# Fitting a helical minibinder to a VOC family protein

The target is a Bacillaceae protein of the VOC (vicinal oxygen chelate) family, possibly a single domain of it. Its binding site is made mostly of beta strands and neighbouring loops, with a mix of aromatic, aliphatic, polar and acidic side chains.

Target sequence: MKQFQLLNWVVEVDVEKTREFYRNEMEQCDCLYCENYRIACKSIDSSINDVFTSLGIQPAMPSHLSEFGDTEGLHLYIGHYHIVGHLIEGRYCTDSETDEMNVATIGNFTIWLEKELTFVHDELPRPVLQLAFEVGLPWVLSEKPED

Starting minibinder, 94 residues: SRHLRHRVADLKAQAADLYKFLKRRLRTEQRATGNPDHLRTYNEWEAELDARHADYLRRVNDPGATDEERIAISQEFLKWMRQLHKDVRALAAQ

The two are predicted to dock like this:
């Protein structure tokens, strides 16, 4: 494992095990919202893309993803990725009265670390970090979602 | 059943996601607005959001609730929060 300064967090990450996990074919949700996320991720800002790839994440493969409607063509997506690693220094979002002090913005993504793990794949090696995000992404598919 | 439990887990995650987002959005609007009537409205909405979230957690985690009830409870809170998000956007655009 290697230590990374991720903004206000110091994390210890096994990048090779994380990358190996993301190289495996895994079941993905086929709904239009998830398909749109996967396609729109190809055009995310290089600043956040470089963060994800340096940690071993494939941005198109979140462990959890939800869509909460659009505003002027930008769809709100909230979800998380999993990484093989653990937190060394800094705070989880839920550990502070001032949760906004424990989030960071990179490009148009807002990210934070969560202590409660959900939707962890059985095959992901331990320990597990949960990197949560929110982002507004355009609708890029020709087929529109149902209301 | 197993599929209902997965549906409950997914809806609980969605509710948590949207609640945290709305908390951050309201705090952003509270800091940004120079309009005292808007600030009062954002404060009232935050207080109601917190009260409804606490009620949601109590109801959805009640060991006496069925999974069907937990789904309905979660959908009700999500529906209210989706409307709050629209209301916040509309006020912020004024």

Every structure and binding effect described here is a computed prediction, not a laboratory measurement. Each trial alters the current lead, the best design so far, and is compared with it.

## Helix 1 across the strands

Trial 1 changes the binder's Gln14 to Leu and gives a much poorer predicted binder. Glutamine rests against the target's Phe68, and leucine touches both Phe68 and Ser66, while binder Arg89 loses its hydrogen bond to target Thr71. A polar side chain may suit the spot beside Ser66 better, though the contacts hardly explain so large a drop. Gln14 stays.

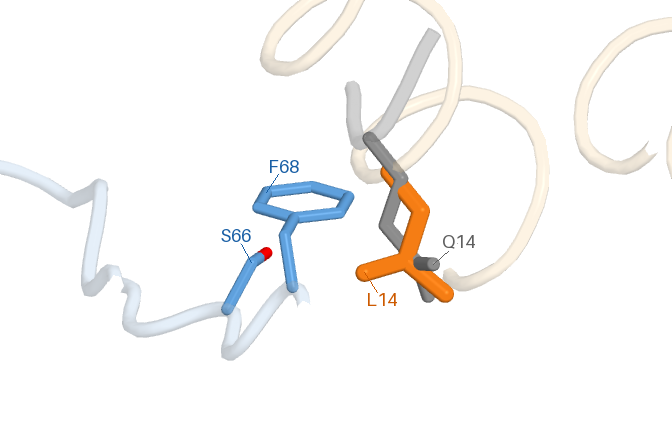
Gln14 to Leu beside target Ser66 and Phe68, with the old side chain in gray, the new one in orange and target residues in blue. These views use one predicted model apiece and draw its polar contacts as dashes; the text goes by what most predictions agree on, which may be fewer bonds.

In trial 2, Lys20 to Arg yields a comparable predicted binder. Arginine keeps the salt bridge to target Glu114, adds another to Asp95 and lies against Thr98 and Trp112, while binder Arg24 loses touch with Trp112. The extra contacts bring no clear benefit, so lysine remains.

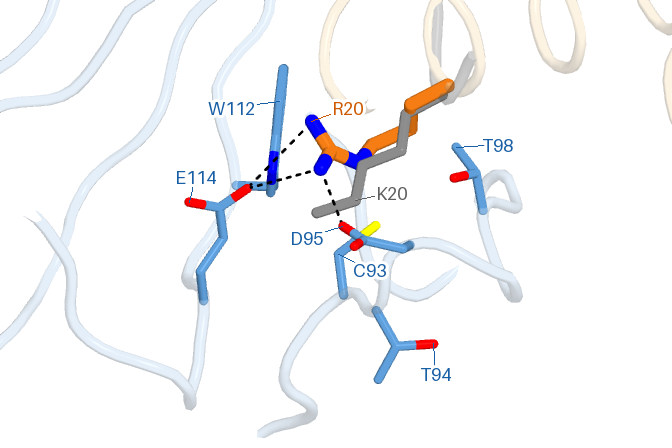
Lys20 to Arg among target Asp95, Thr98, Trp112 and Glu114.

Trial 3, Asp17 to Tyr, produces a better predicted binder. Aspartate hydrogen-bonds to target His64 and touches Phe68 and Ile78. Tyrosine settles among His64, Ile78, Gly79, Trp112, Glu114 and Ala132, and hydrogen-bonds to His80 and Glu114. A large ring with a polar tip seems well matched to this mixed surface, covering its greasy parts while pairing with its polar ones. This design becomes the current lead.

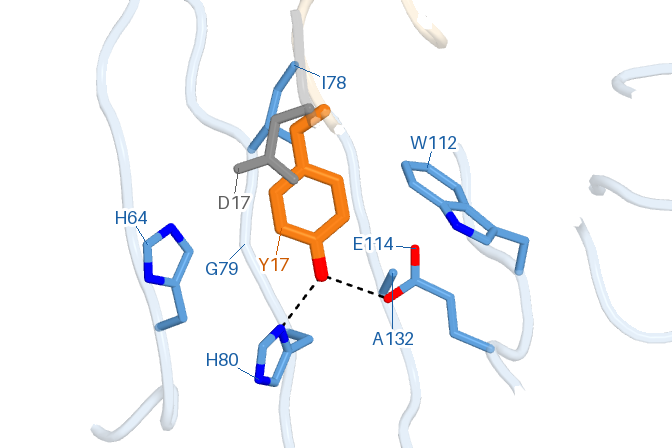
Asp17 to Tyr with target His64, Ile78, His80, Trp112 and Glu114.

With Leu18 to Arg, trial 4 is a much poorer predicted binder. Arginine keeps leucine's contact with target Phe68 and hydrogen-bonds to the Glu67 backbone, but the binder shifts on the target, separating its Ala13 from His64 and its Gln14 from Ser66. A charged group probably fits badly where leucine meets the ring. Leu18 is retained.

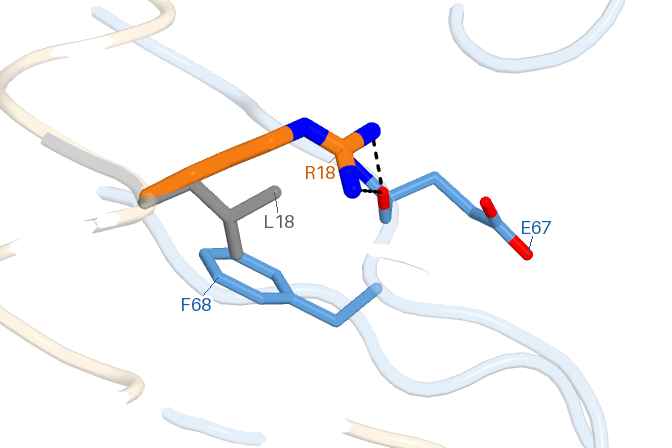
Leu18 to Arg near target Glu67 and Phe68, with the old binder laid onto the new pose.

Trial 5 combines Tyr19 to Lys with Lys20 to Val, and the result is a much poorer predicted binder. In the current lead, Tyr19 only grazes target Asp95, while Lys20 touches Thr98 and forms salt bridges with Asp95 and Glu114. The variant cannot be placed reliably on the target, so its contacts are unknown, and this trial cannot divide the blame. Neither substitution is kept.

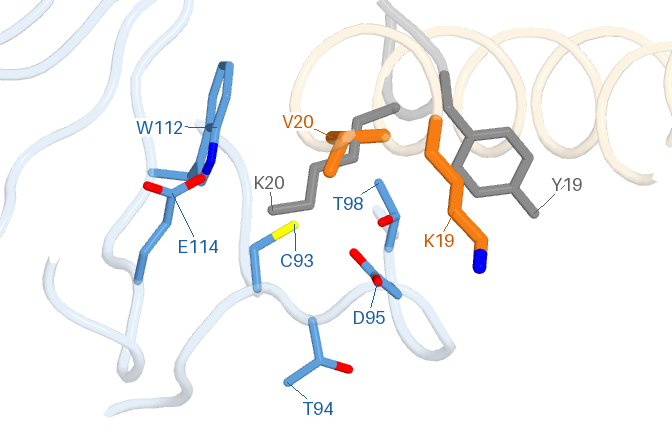
Tyr19 to Lys and Lys20 to Val, with target Asp95, Thr98, Trp112 and Glu114.

Leu18 to Phe, in trial 6, makes about as good a predicted binder as the current lead. Either side chain sits against target Phe68. Together with the arginine result, this suggests that hydrophobic character matters more here than exact shape. The lead keeps leucine.

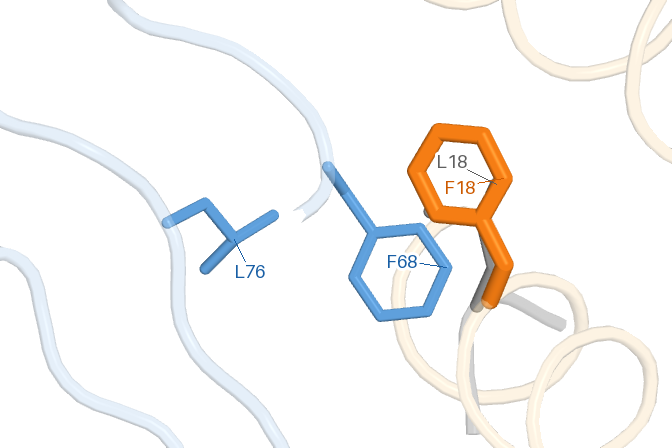
Leu18 to Phe next to target Phe68 and Leu76.

Trial 7 turns Phe21 to Leu, giving a poorer predicted binder. Both residues meet target Leu76 and Ile78, but only phenylalanine also reaches Glu134. The broader ring probably covers these strands more fully, and it stays.

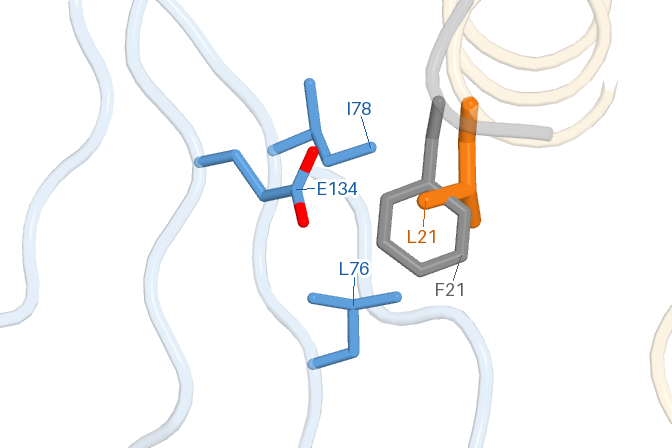
Phe21 to Leu with target Leu76, Ile78 and Glu134.

## The acidic flank and the Phe68 side

In trial 8, Arg24 to Gln on helix 1 gives a much poorer predicted binder. Arginine leans on target Thr98 and forms a salt bridge with Glu134, whereas glutamine merely brushes Glu134. Binder Lys20 also loses its hold on Asp95 and Thr98. Glutamine appears to give up both packing and charge pairing with nothing in return, so Arg24 remains.

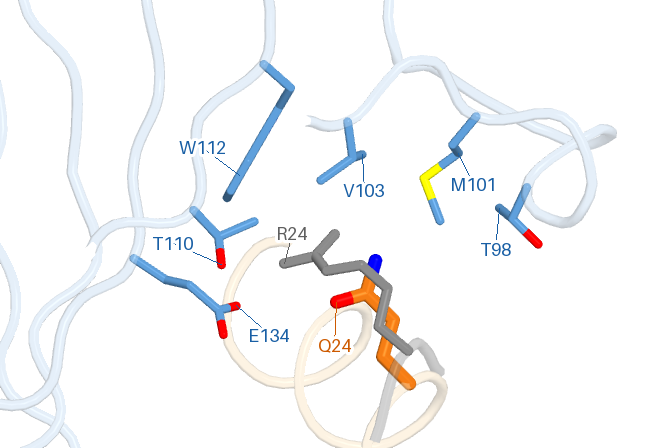
Arg24 to Gln near target Thr98, Val103, Trp112 and Glu134.

Over on helix 3, trial 9 changes Arg82 to Asn and yields a similar predicted binder. Arginine touches target Phe68 and hydrogen-bonds to the Glu67 backbone, while the shorter asparagine scarcely reaches Phe68. Those contacts seem to contribute little, and the lead is unchanged.

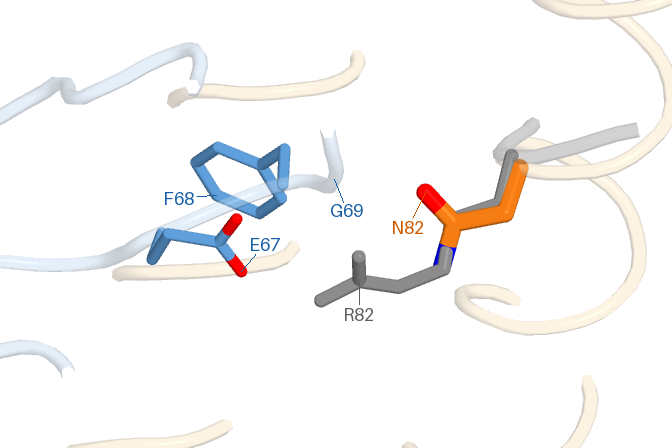
Arg82 to Asn beside target Glu67, Phe68 and Gly69.

Trial 10, Tyr19 to Arg on helix 1, is a much poorer predicted binder. Arginine makes fuller contact with target Asp95 than tyrosine does, but the interface rearranges: binder Tyr17 trades His64 and Gly79 for Phe68 and Leu76, and binder Ala13 leaves His64. Tyr19 may therefore help seat the helix indirectly, which would also fit trial 5. It is retained.

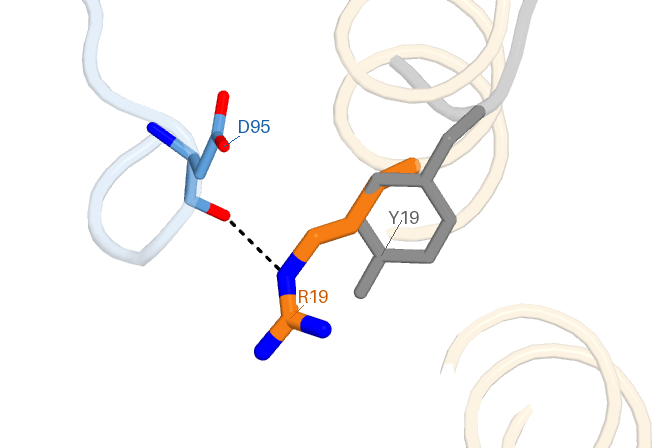
Tyr19 to Arg next to target Asp95.

## Helix 1 and the surrounding loops

Trial 11 pairs Asp10 to Val with Ala13 to Leu, making a better predicted binder. Aspartate only skims target His64 and Phe119, whereas valine rests on Phe119. Leucine keeps alanine's contact with His64 and reaches Phe119 too. Binder Gln14 also gains a hydrogen bond to Ser66, and binder Arg89 a salt bridge to Glu72. Hydrophobic cover for the Phe119 ring is a plausible cause, though neither substitution can be credited alone. Both enter the current lead.

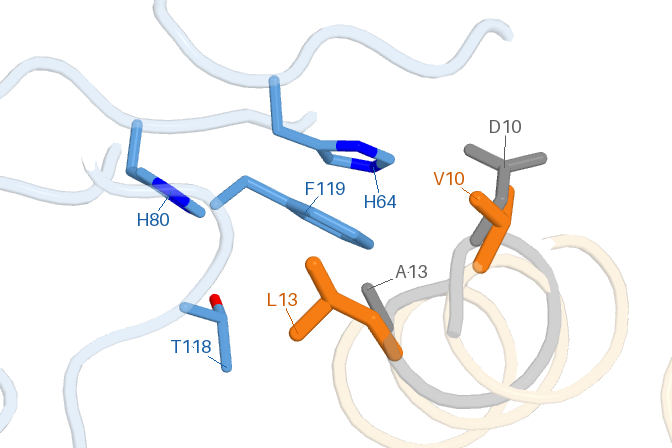
Asp10 to Val and Ala13 to Leu with target His64, His80, Thr118 and Phe119.

Lys20 to Gly leaves trial 12 a roughly equal predicted binder. Lysine's salt bridges to target Asp95 and Glu114 vanish, and glycine makes no lasting contact, although binder Arg24 now touches Trp112. Salt bridges often barely repay the cost of shedding water, which may apply here. This tolerance also points toward position 19 as the trouble in trial 5, though valine at 20 is untested alone. Lys20 stays.

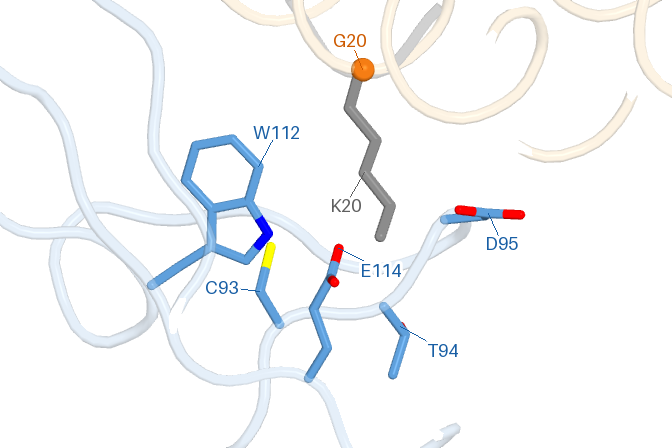
Lys20 to Gly near target Asp95, Trp112 and Glu114.

Trial 13 changes Arg7 to Met, and the predicted binder is neither clearly better nor poorer. Neither side chain engages the target steadily, which probably accounts for the indifference. The substitution is not carried forward.

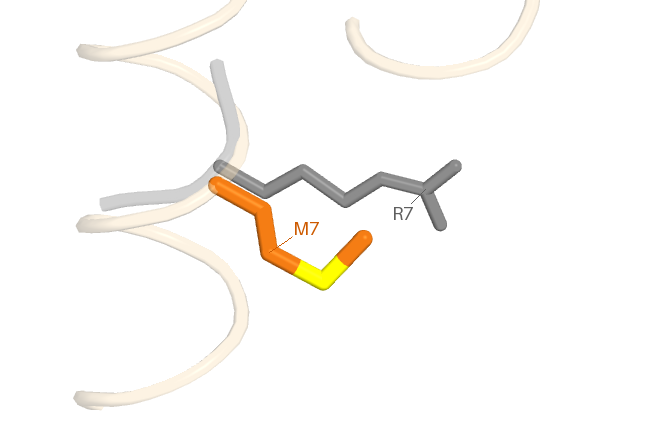
Arg7 to Met, with no target residue close enough to be drawn.

## The rims around Thr71 and Thr98

In trial 14, Arg89 to Ala on helix 3 gives a better predicted binder. Arginine hydrogen-bonds to target Thr71 and forms a salt bridge with Glu72, while alanine simply touches Glu72. However, binder Arg25 now pairs with Glu72, and binder His85 settles against Thr71 and Leu76. Removing the long side chain seems to make room for these neighbours. This variant becomes the current lead.

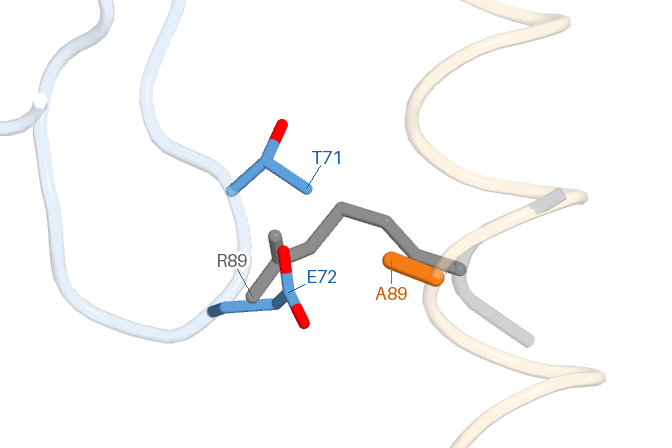
Arg89 to Ala beside target Thr71 and Glu72.

Trial 15, Arg24 to Leu on helix 1, produces a comparable predicted binder. Leucine loses the salt bridge to target Glu134 but keeps contact with Thr98 and adds Val103. Binder Arg27 gains a hydrogen bond to the Thr98 backbone, and binder Tyr17 swaps its bond to Glu114 for one to Gln130. Hydrophobic packing can apparently stand in for the charge pair, whereas glutamine, on an earlier lead, supplies neither. Arginine remains.

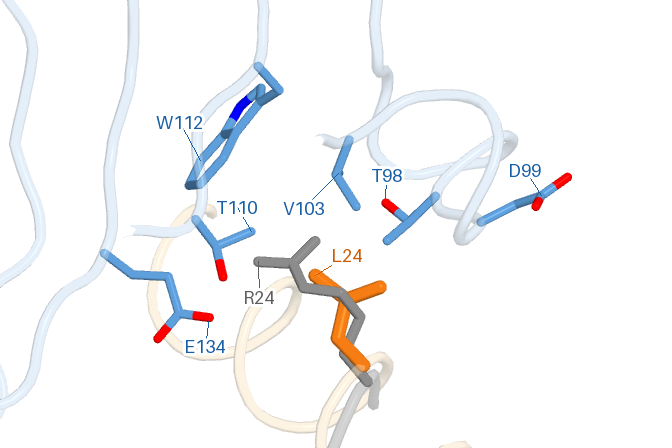
Arg24 to Leu among target Thr98, Val103, Trp112 and Glu134.

With Lys86 to Asn on helix 3, trial 16 is a similar predicted binder. Lysine hardly meets target Asp70 and Thr71, while asparagine hydrogen-bonds to Thr71, as binder His85 now does too. These bonds may do little more than replace bonds to water. The lead stands.

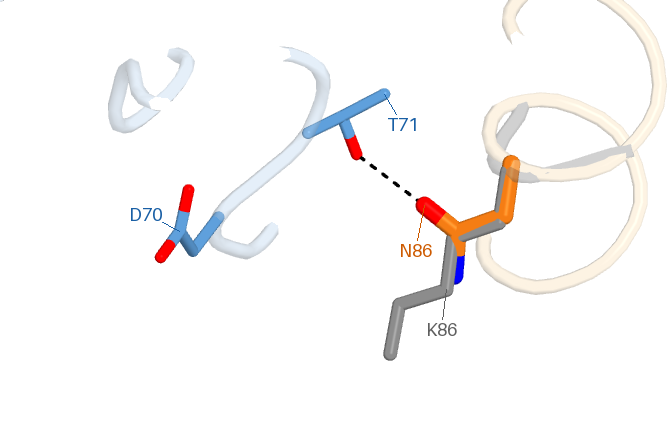
Lys86 to Asn near target Asp70 and Thr71.

## What this target wants

The best design overall comes from trial 14 and is a much better predicted binder than the start. It carries Asp10 to Val, Ala13 to Leu, Asp17 to Tyr and Arg89 to Ala, and its interface is modelled with confidence.

Final sequence: SRHLRHRVAVLKLQAAYLYKFLKRRLRTEQRATGNPDHLRTYNEWEAELDARHADYLRRVNDPGATDEERIAISQEFLKWMRQLHKDVAALAAQ

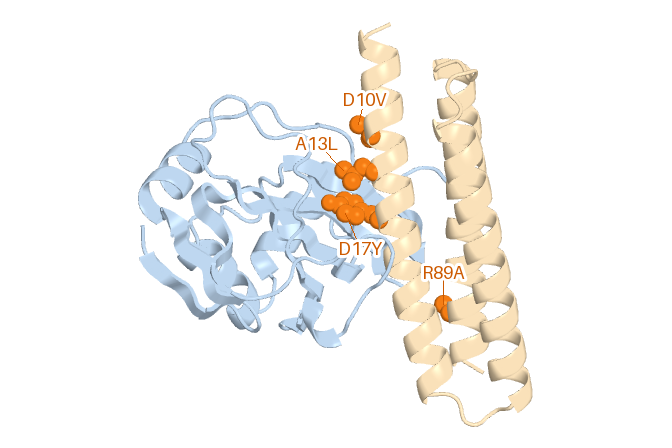
The whole final complex, with the target in pale blue, the binder in pale orange and side chains that differ from the start as orange spheres.

The predictions favor an interface carried by the binder's helix 1. Tyr17 lies across the target's strands and hydrogen-bonds to His80 and Glu114, while Phe21 covers Leu76 and Ile78. Leucine or phenylalanine at binder position 18 meets target Phe68, with Gln14 alongside at Ser66, and the hydrophobic pair Val10 and Leu13 covers target Phe119.

Around that core, they favor arginine or leucine at binder position 24, small alanine at 89, and tyrosine at 19 despite its faint contact. Positions 7, 20, 82 and 86 tolerate the single substitutions tried. The changes to avoid are leucine at 14, arginine at 18 or 19, leucine at 21 and glutamine at 24. Although the site is rich in acidic residues, predicted binding seems to depend more on well-fitted packing than on added positive charge.